Mutations in a minibinder directed at a DUF4336 domain-containing protein

Target, a DUF4336 domain-containing protein from Pseudomonadota: MGASLYDPINVYKCQGPDIGVVDGPFEYLTIAGVKLPLPFTTRMTVVRLSNDDLFVHSPIKFAATLAEELRNLGRIRHLVSPNQFHYAHIGEWSKVFPEAITWASPRVRQRALARHADVTFTRDLEIKPPEAWRQDIDQMLFPGGYFKEFIFFH

Starting minibinder, 77 residues: MEKTLKEHLKEYLKENPLPIDPDKTLTAKLADPFIPDEELEDFIEEAAKATKRTVKLILSEAPDPERKEKVVIYPPQ

Co-folded model of the target and the binder:
């Protein structure tokens, strides 16, 4: 077996005080409708903010057991796409958590529309952190590299 | 020609100083799987120096499981 899953998947893995990751299933890169034979693992990053809201970076494929695990950590409030590629599962989560705010990085709305993704973004990430997490998380736009993205500091 | 991740961090810190706090780990989250390891290492070393903190870098997807986490301990070992 070549690439392997980061077992266990769909389980919160603590990375420090109030921050952890959840590894997800493999995904495959698709270019022009063609699935390439190069799997990537997926990874959600979760920060519990000082008001007990959850900052959920790059949500992985929805699973009810994972959703219940996250509910035990805090209120799922922020579903964040840090770049134009990590948006695929936000719609799934926002349908289950309609009070959650969906945050768009630059270009992600256009990419999601072009790929007919079933997602609505309610807010846009800006250079400065919003009041929602400015006490807990700093952010920096990195315009270079392959993924033009927001980098977050906790 | 293009600015590195470290150079962007240096510019960012001029306007947005991160707290200096030797007792707390700074955790950075970066999603781009294609940034070279040398550039990531330079970035977290610069962040550690600027804040006097241990810096942990959490990456998103990668073909290699060993790549998903990087740590720079401050002060250097």

The site combined hydrophobic strand residues with exposed backbone and nearby loops. The binder's first helix lay against target Q139, M140, F142 and P143. Its first strand formed backbone hydrogen bonds with target F152 and H154, and the following loop met target Y146 and F147. Its second strand contacted target Q15 and V21, then led into a loop that reached target Y6, T41, R43 and H86.

All structures and binding outcomes were computed rather than measured. Each trial introduced mutations into the current lead, the best binder up to that point.

Trial 1. With L to W at position 5, predicted affinity for the target decreased sharply. Binder L5, in the first helix, had rested against target F142, whereas the variant could not be placed reliably on the target. The indole ring may have been too large for the space that leucine occupied.

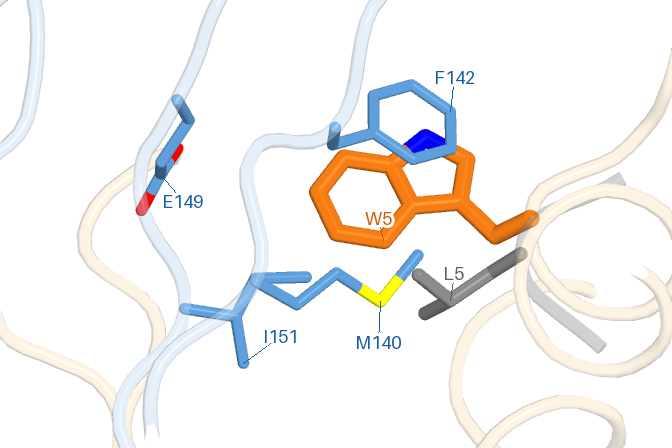
L to W at position 5 near target M140, F142, E149 and I151, with the old side chain gray, the new one orange and target residues blue. Here and below, any dashes link polar atoms that lie close in one sampled model; the text follows the consensus of the predictions, so the two can differ.

Trial 2. Benchmarked against the current lead, a variant with A to L at position 31, P to E at position 33 and K to L at position 56 ranked far lower for predicted binding. In the binder's loop, the A31 backbone had hydrogen-bonded to target E149, and P33 had touched target F147. Binder K56, in the second strand, had hydrogen-bonded to target Q15. No dependable complex emerged, and the loss could not be assigned to one mutation.

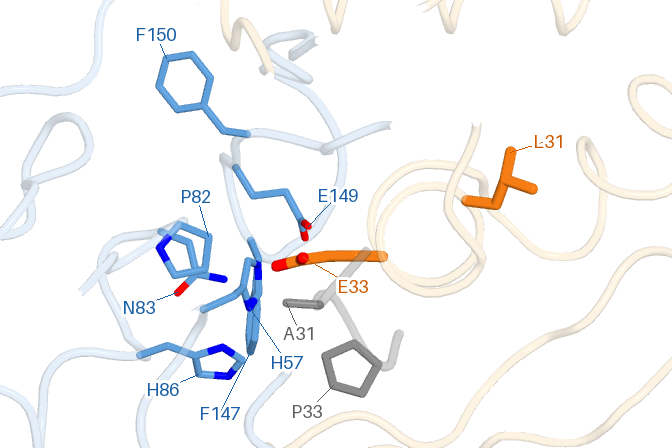
A to L at position 31 and P to E at position 33, overlaid on the earlier pose near target P82, F147 and E149.

Trial 3. A variant with Y to E at position 12, F to T at position 43 and D to N at position 64 was compared with the current lead. Its predicted binding was judged far worse. Binder Y12 had covered target Q139 and M140, binder F43 had met target F153, and binder D64 had only grazed target Y6. The variant's placement was uncertain. Removing an aromatic ring from each of two helices plausibly weakened hydrophobic packing, although no mutation was isolated.

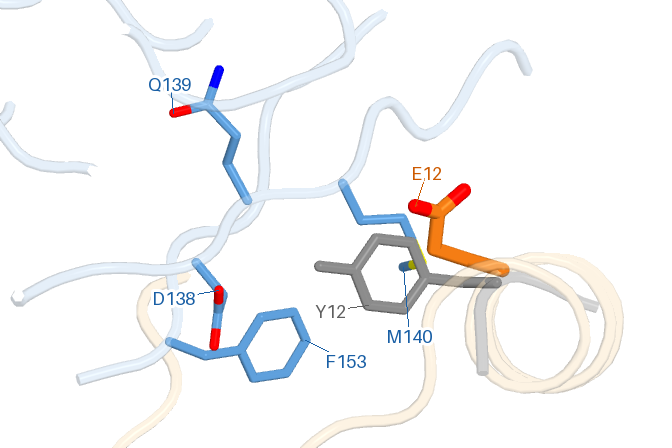
Y to E at position 12 near target Q139, M140 and F153.

Trial 4. Following L to A at position 9, F to Y at position 34 and E to D at position 61, the modelled complex was much less stable. Binder A9 scarcely reached target M140, which leucine had packed against. Binder Y34 left target Y146 and F147 and only brushed target L29. Binder D61 retained contact with target F40 and H86 and added a hydrogen bond to the target R43 backbone. Lost hydrophobic packing was a plausible cause of the combined result.

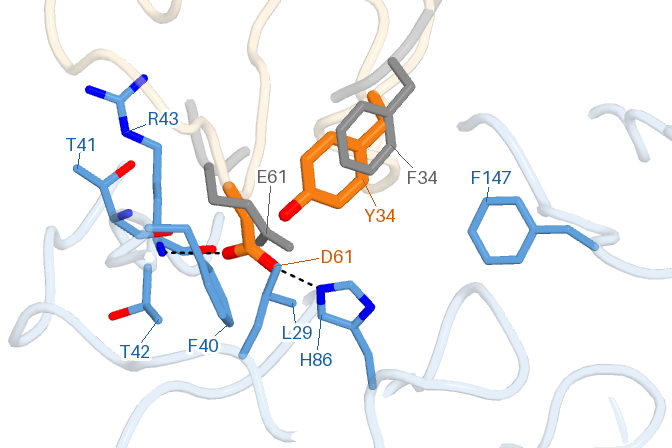
E to D at position 61 and F to Y at position 34 near target L29, F40, H86 and F147.

Trial 5. With A to Y at position 31, predicted affinity decreased. This loop residue kept its backbone hydrogen bond to target E149 and gained packing against target P82, N83 and H86. However, binder E61 lost its hydrogen bond to target H86, and binder P65 no longer packed against target Y6. The large ring may have made its contacts at the expense of the neighboring loop.

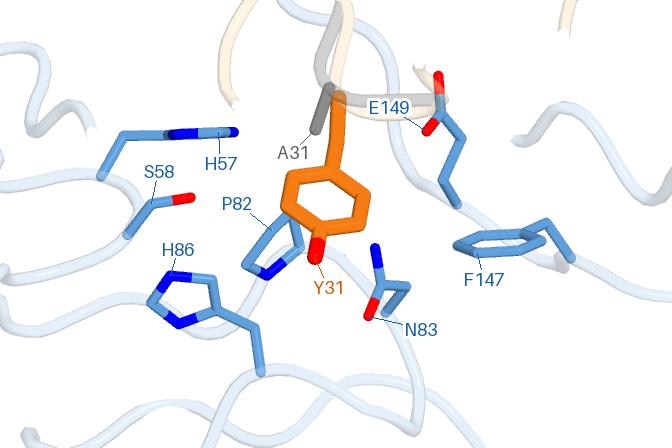
A to Y at position 31 near target P82, N83, H86 and E149.

Trial 6. Benchmarked against the current lead, the variant with K to E at position 56 ranked far lower for predicted binding. The lysine had lain along target Q15, hydrogen-bonding to its side chain and backbone, and the variant had no well-defined binding mode. Glutamate reverses the charge and cannot donate such bonds, but this local contact did not readily explain so large an effect.

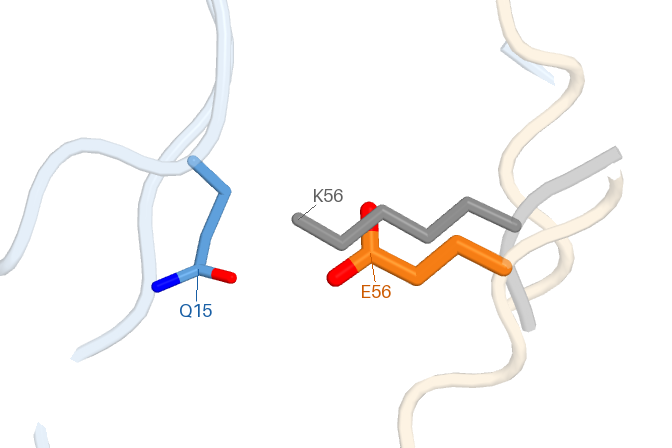
K to E at position 56 near target Q15.

Trial 7. The variant with L to K at position 30 was assessed against the current lead. Its predicted binding was judged worse. Binder L30, in the first strand, had packed against target E149 and I151. Lysine kept the latter contact and formed a salt bridge with target E149, while the binder L59 backbone lost its hydrogen bond to target R43. The new ion pair probably did not repay the cost of putting a charge beside a hydrophobic surface.

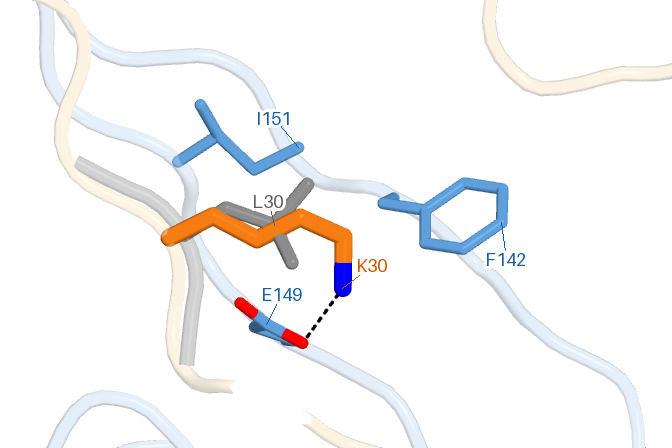
L to K at position 30 near target F142, E149 and I151.

Trial 8. Following P to S at position 33, D to F at position 64 and K to E at position 68, the modelled complex was about equally stable. Binder S33 lost contact with target F147. Binder E68 gave up all of the lysine's interactions, including a salt bridge with target D23. Meanwhile, binder F64 packed against target F26, and the binder S60 backbone paired with target R43. These loop gains and losses may have cancelled, and the mutations were not kept.

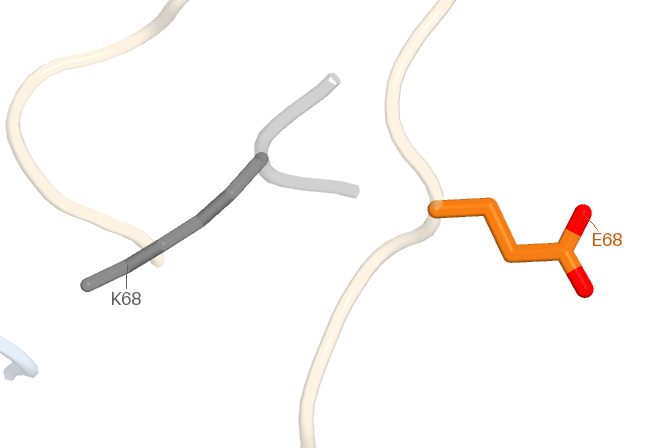
K to E at position 68, with the old binder overlaid on the new pose and no target residue close enough to draw.

Trial 9. With I to F at position 58, E to W at position 61 and P to V at position 65, predicted affinity was roughly maintained. Binder F58 added contact with target I19, and binder W61 spread across target L29, T42, F85, H86 and F147. Binder V65 hardly reached target Y6, and hydrogen bonds to target Y6, Q15, T45 and H86 disappeared. Broader aromatic packing apparently only offset the lost polar interactions, and the current lead was unchanged.

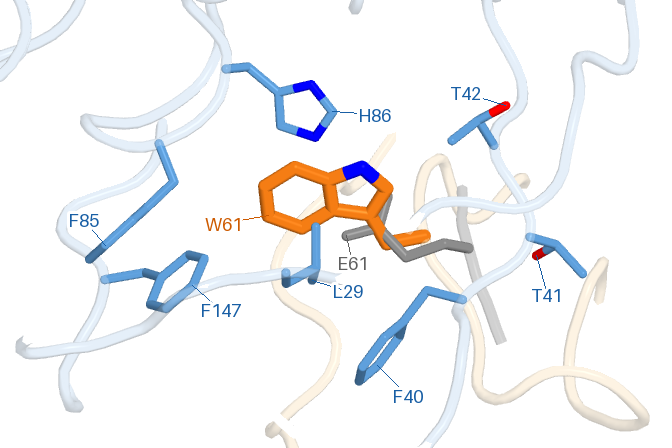
E to W at position 61 near target L29, T42, F85, H86 and F147.

Trial 10. Benchmarked against the current lead, the variant with P to F at position 33 ranked lower for predicted binding. The phenylalanine found no lasting partner, and both it and binder D32 lacked the earlier packing against target F147. Proline may have helped shape this loop. Serine had been tolerated alongside other mutations in trial 8, however, so the ring's bulk may also have mattered.

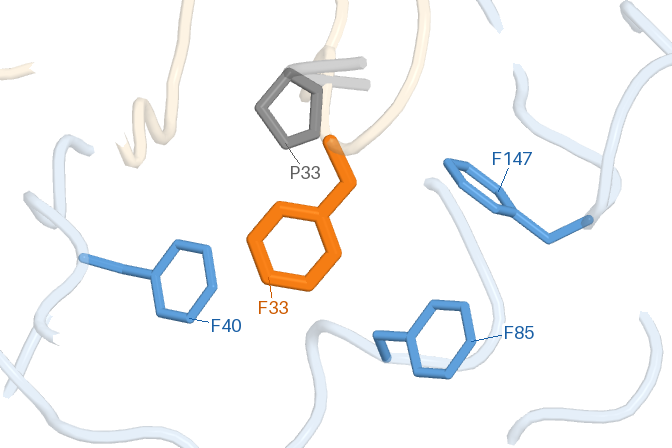
P to F at position 33 near target F40, F85 and F147.

Trial 11. The variant with K to L at position 29 was compared with the current lead. Its predicted binding was judged better. This first-strand residue lost a hydrogen bond to target T45 but kept its packing against target T45 and H57 and its backbone pairing with target F152. It now packed against that phenylalanine too. Binder S60 gained hydrogen bonds to target R43 and H57, while binder L59 lost its bond to target R43. Leucine probably suited this largely nonpolar patch better than a charged amine did. The variant became the current lead.

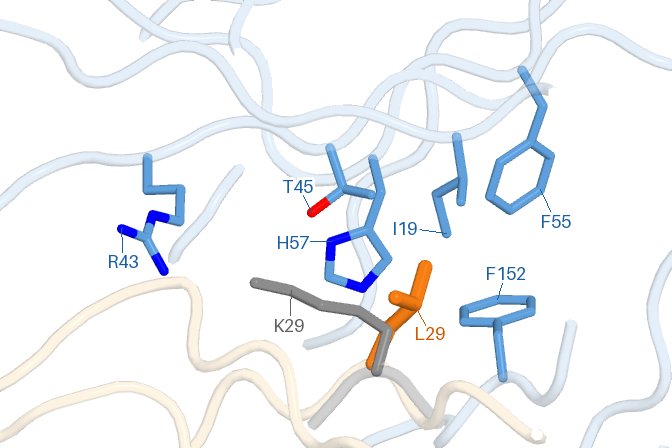
K to L at position 29 near target T45, F55, H57 and F152.

Trial 12. Following E to S at position 61, the modelled complex was about as stable as before. The glutamate had touched target F40 and H86 and hydrogen-bonded to the histidine, whereas serine bonded to the target T41 backbone. One interaction apparently substituted for the others, and the mutation was not carried forward.

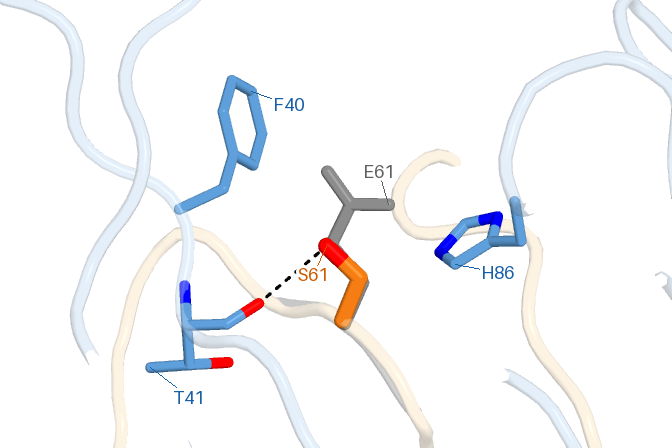
E to S at position 61 near target F40, T41 and H86.

Trial 13. With S to Y at position 60, predicted affinity was essentially maintained. Tyrosine exchanged the serine's hydrogen bonds to target R43 and H57 for packing against target H86, and binder A62 lost its backbone bonds to target T41. The contacts did not fully explain why these losses cost so little. Serine was retained.

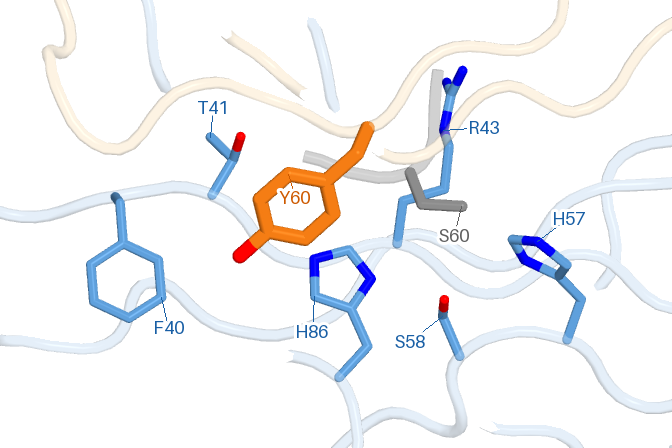
S to Y at position 60 near target T41, R43, H57 and H86.

Trial 14. Benchmarked against the current lead, the variant with D to E at position 32 ranked about equally for predicted binding. The longer residue kept the backbone hydrogen bond to target E149 and still placed a negative charge near it. Binder positions 32 and 33 both lost contact with target F147, suggesting that this packing contributed little here. Aspartate was retained.

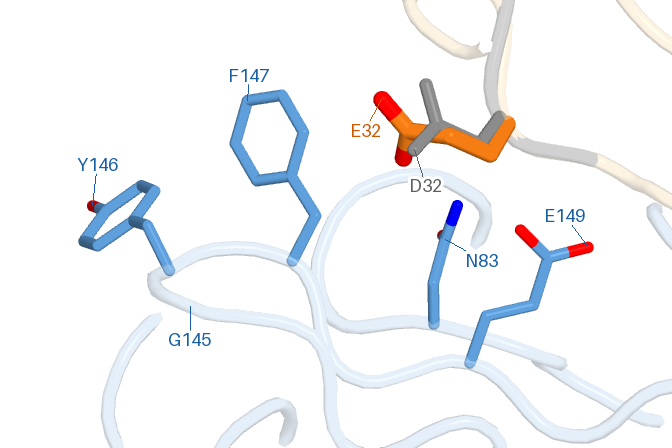
D to E at position 32 near target Y146, F147 and E149.

Trial 15. A variant with Y to F at position 12, A to S at position 62 and K to L at position 68 was assessed against the current lead. Its predicted binding was judged better. Binder F12 still covered target Q139 and M140 without the tyrosine's hydrogen bond, and binder S62 preserved the backbone bonds to target T41. Binder K68 had no persistent contact in the current lead, whereas leucine packed against target Y6, T41 and R43 and bonded to the arginine through its backbone. Binder L5 and F43 also reached target I151. The added packing may have explained the gain, but no mutation was isolated. All three were carried forward.

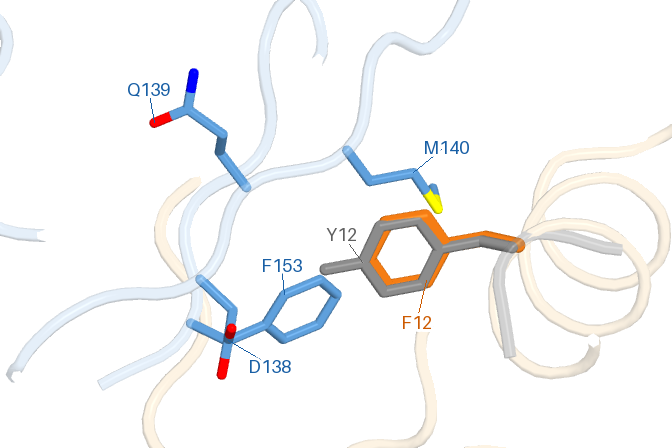
Y to F at position 12 near target Q139, M140 and F153.

Trial 16. Following A to E at position 28, L to F at position 29 and S to A at position 60, the modelled complex was much less stable. Binder A28 and L29 had sat against target F153 and F152, respectively, and binder S60 had hydrogen-bonded to target R43, H57 and S58. The variant could not be positioned with confidence. A charge against an aromatic ring, crowding along the strand or the missing hydroxyl could each have contributed.

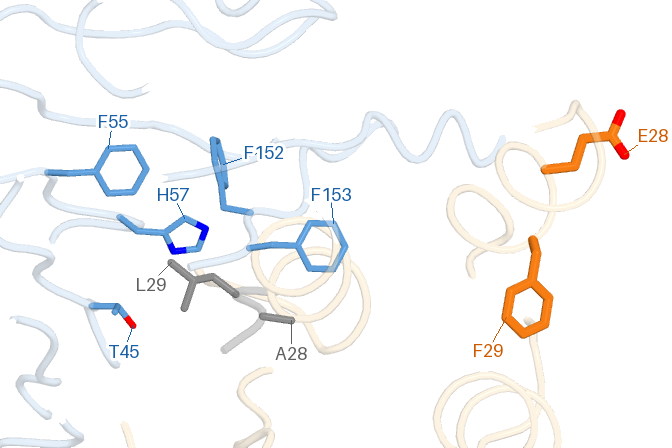
L to F at position 29 and A to E at position 28, overlaid on the earlier pose near target H57, F152 and F153.

Trial 17. With L to Y at position 30, S to E at position 62 and E to D at position 66, predicted affinity decreased sharply. Binder L30 had contacted target E149 and I151, binder S62 had paired with target T41, and binder E66 had touched target L5. No reliable arrangement was found. Larger side chains may have disrupted the close backbone pairing, although the individual effects were unresolved.

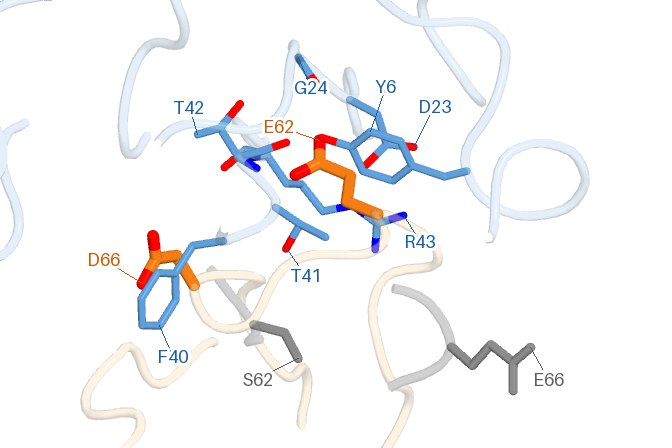
S to E at position 62 and E to D at position 66, overlaid on the earlier pose near target Y6, D23 and T41.

Trial 18. Benchmarked against the current lead, a new variant with E to S at position 61 ranked about equally for predicted binding. As in trial 12, serine traded contact with target H86 for a hydrogen bond to the target T41 backbone, again suggesting a tolerant position. Binder L5 lost contact with target I151. The mutation was not kept.

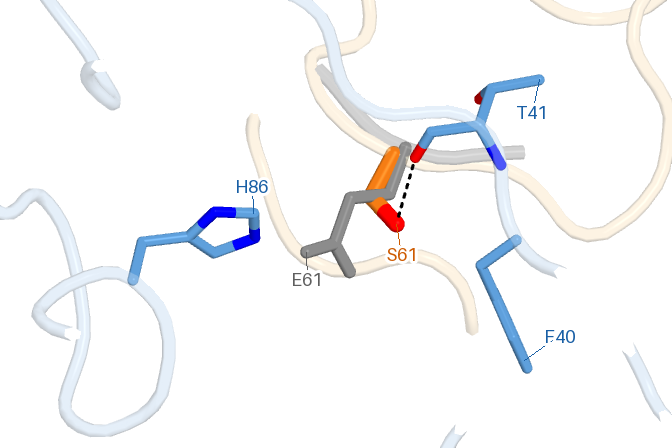
E to S at position 61 beside target F40, T41 and H86.

Trial 19. A variant with E to K at position 38, E to S at position 61 and E to P at position 66 was compared with the current lead. Its predicted binding was judged far worse. Binder E38, in the second helix, had made no consistent contact, while binder E61 and E66 had met target H86 and L5, respectively. The variant's placement was unresolved. Because serine alone was tolerated, the charge reversal, the proline's backbone constraint or the combination was more likely responsible.

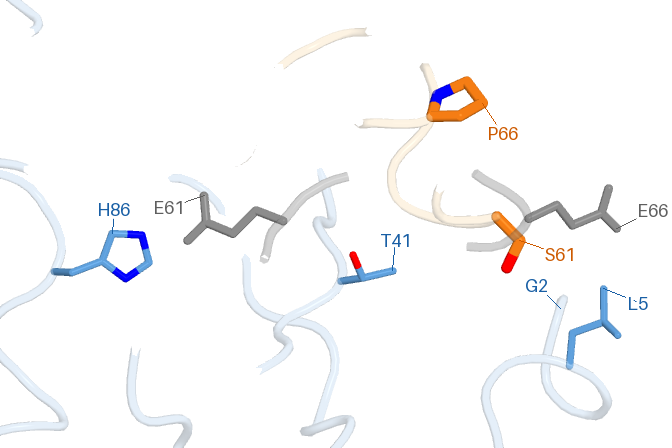
E to S at position 61 and E to P at position 66, overlaid on the earlier pose near target L5, T41 and H86.

The best design came from trial 15 and carried F12, L29, S62 and L68. It ranked far above the starting design for predicted binding, and its interface was modelled with confidence.

Final sequence: MEKTLKEHLKEFLKENPLPIDPDKTLTALLADPFIPDEELEDFIEEAAKATKRTVKLILSESPDPERLEKVVIYPPQ

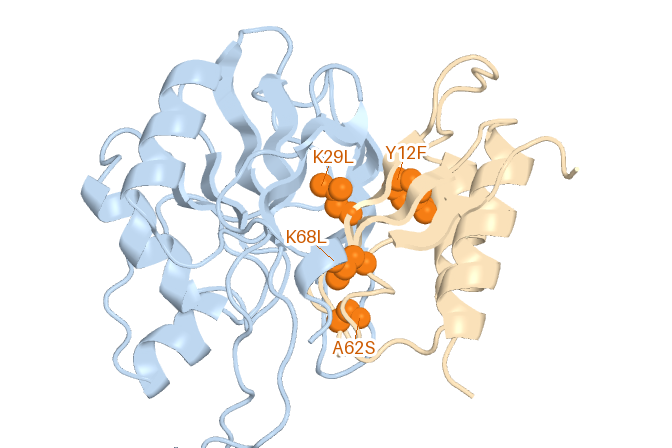
The whole final complex, with the target pale blue, the binder pale orange and side chains that differ from the start as orange spheres.

Overall, the predictions favored hydrophobic packing around a backbone-paired strand. Binder L5, L9, F12 and F43 covered target M140, F142, I151 and F153. Leucine was preferred to lysine at binder positions 29 and 30, flanked by small alanines at 28 and 31. In the favored design, binder K56 hydrogen-bonded to target Q15, and binder S60 and S62 paired with the backbone of target R43 and T41. Nonpolar binder L68 packed nearby, although its benefit was seen only together with F12 and S62. Binder positions 60 and 61 tolerated quite different side chains, and position 32 accepted either acid. The predictions disfavored large aromatic residues at binder positions 5, 31 and 33, lysine at 30 and glutamate at 56, even where the mutation added packing or a salt bridge.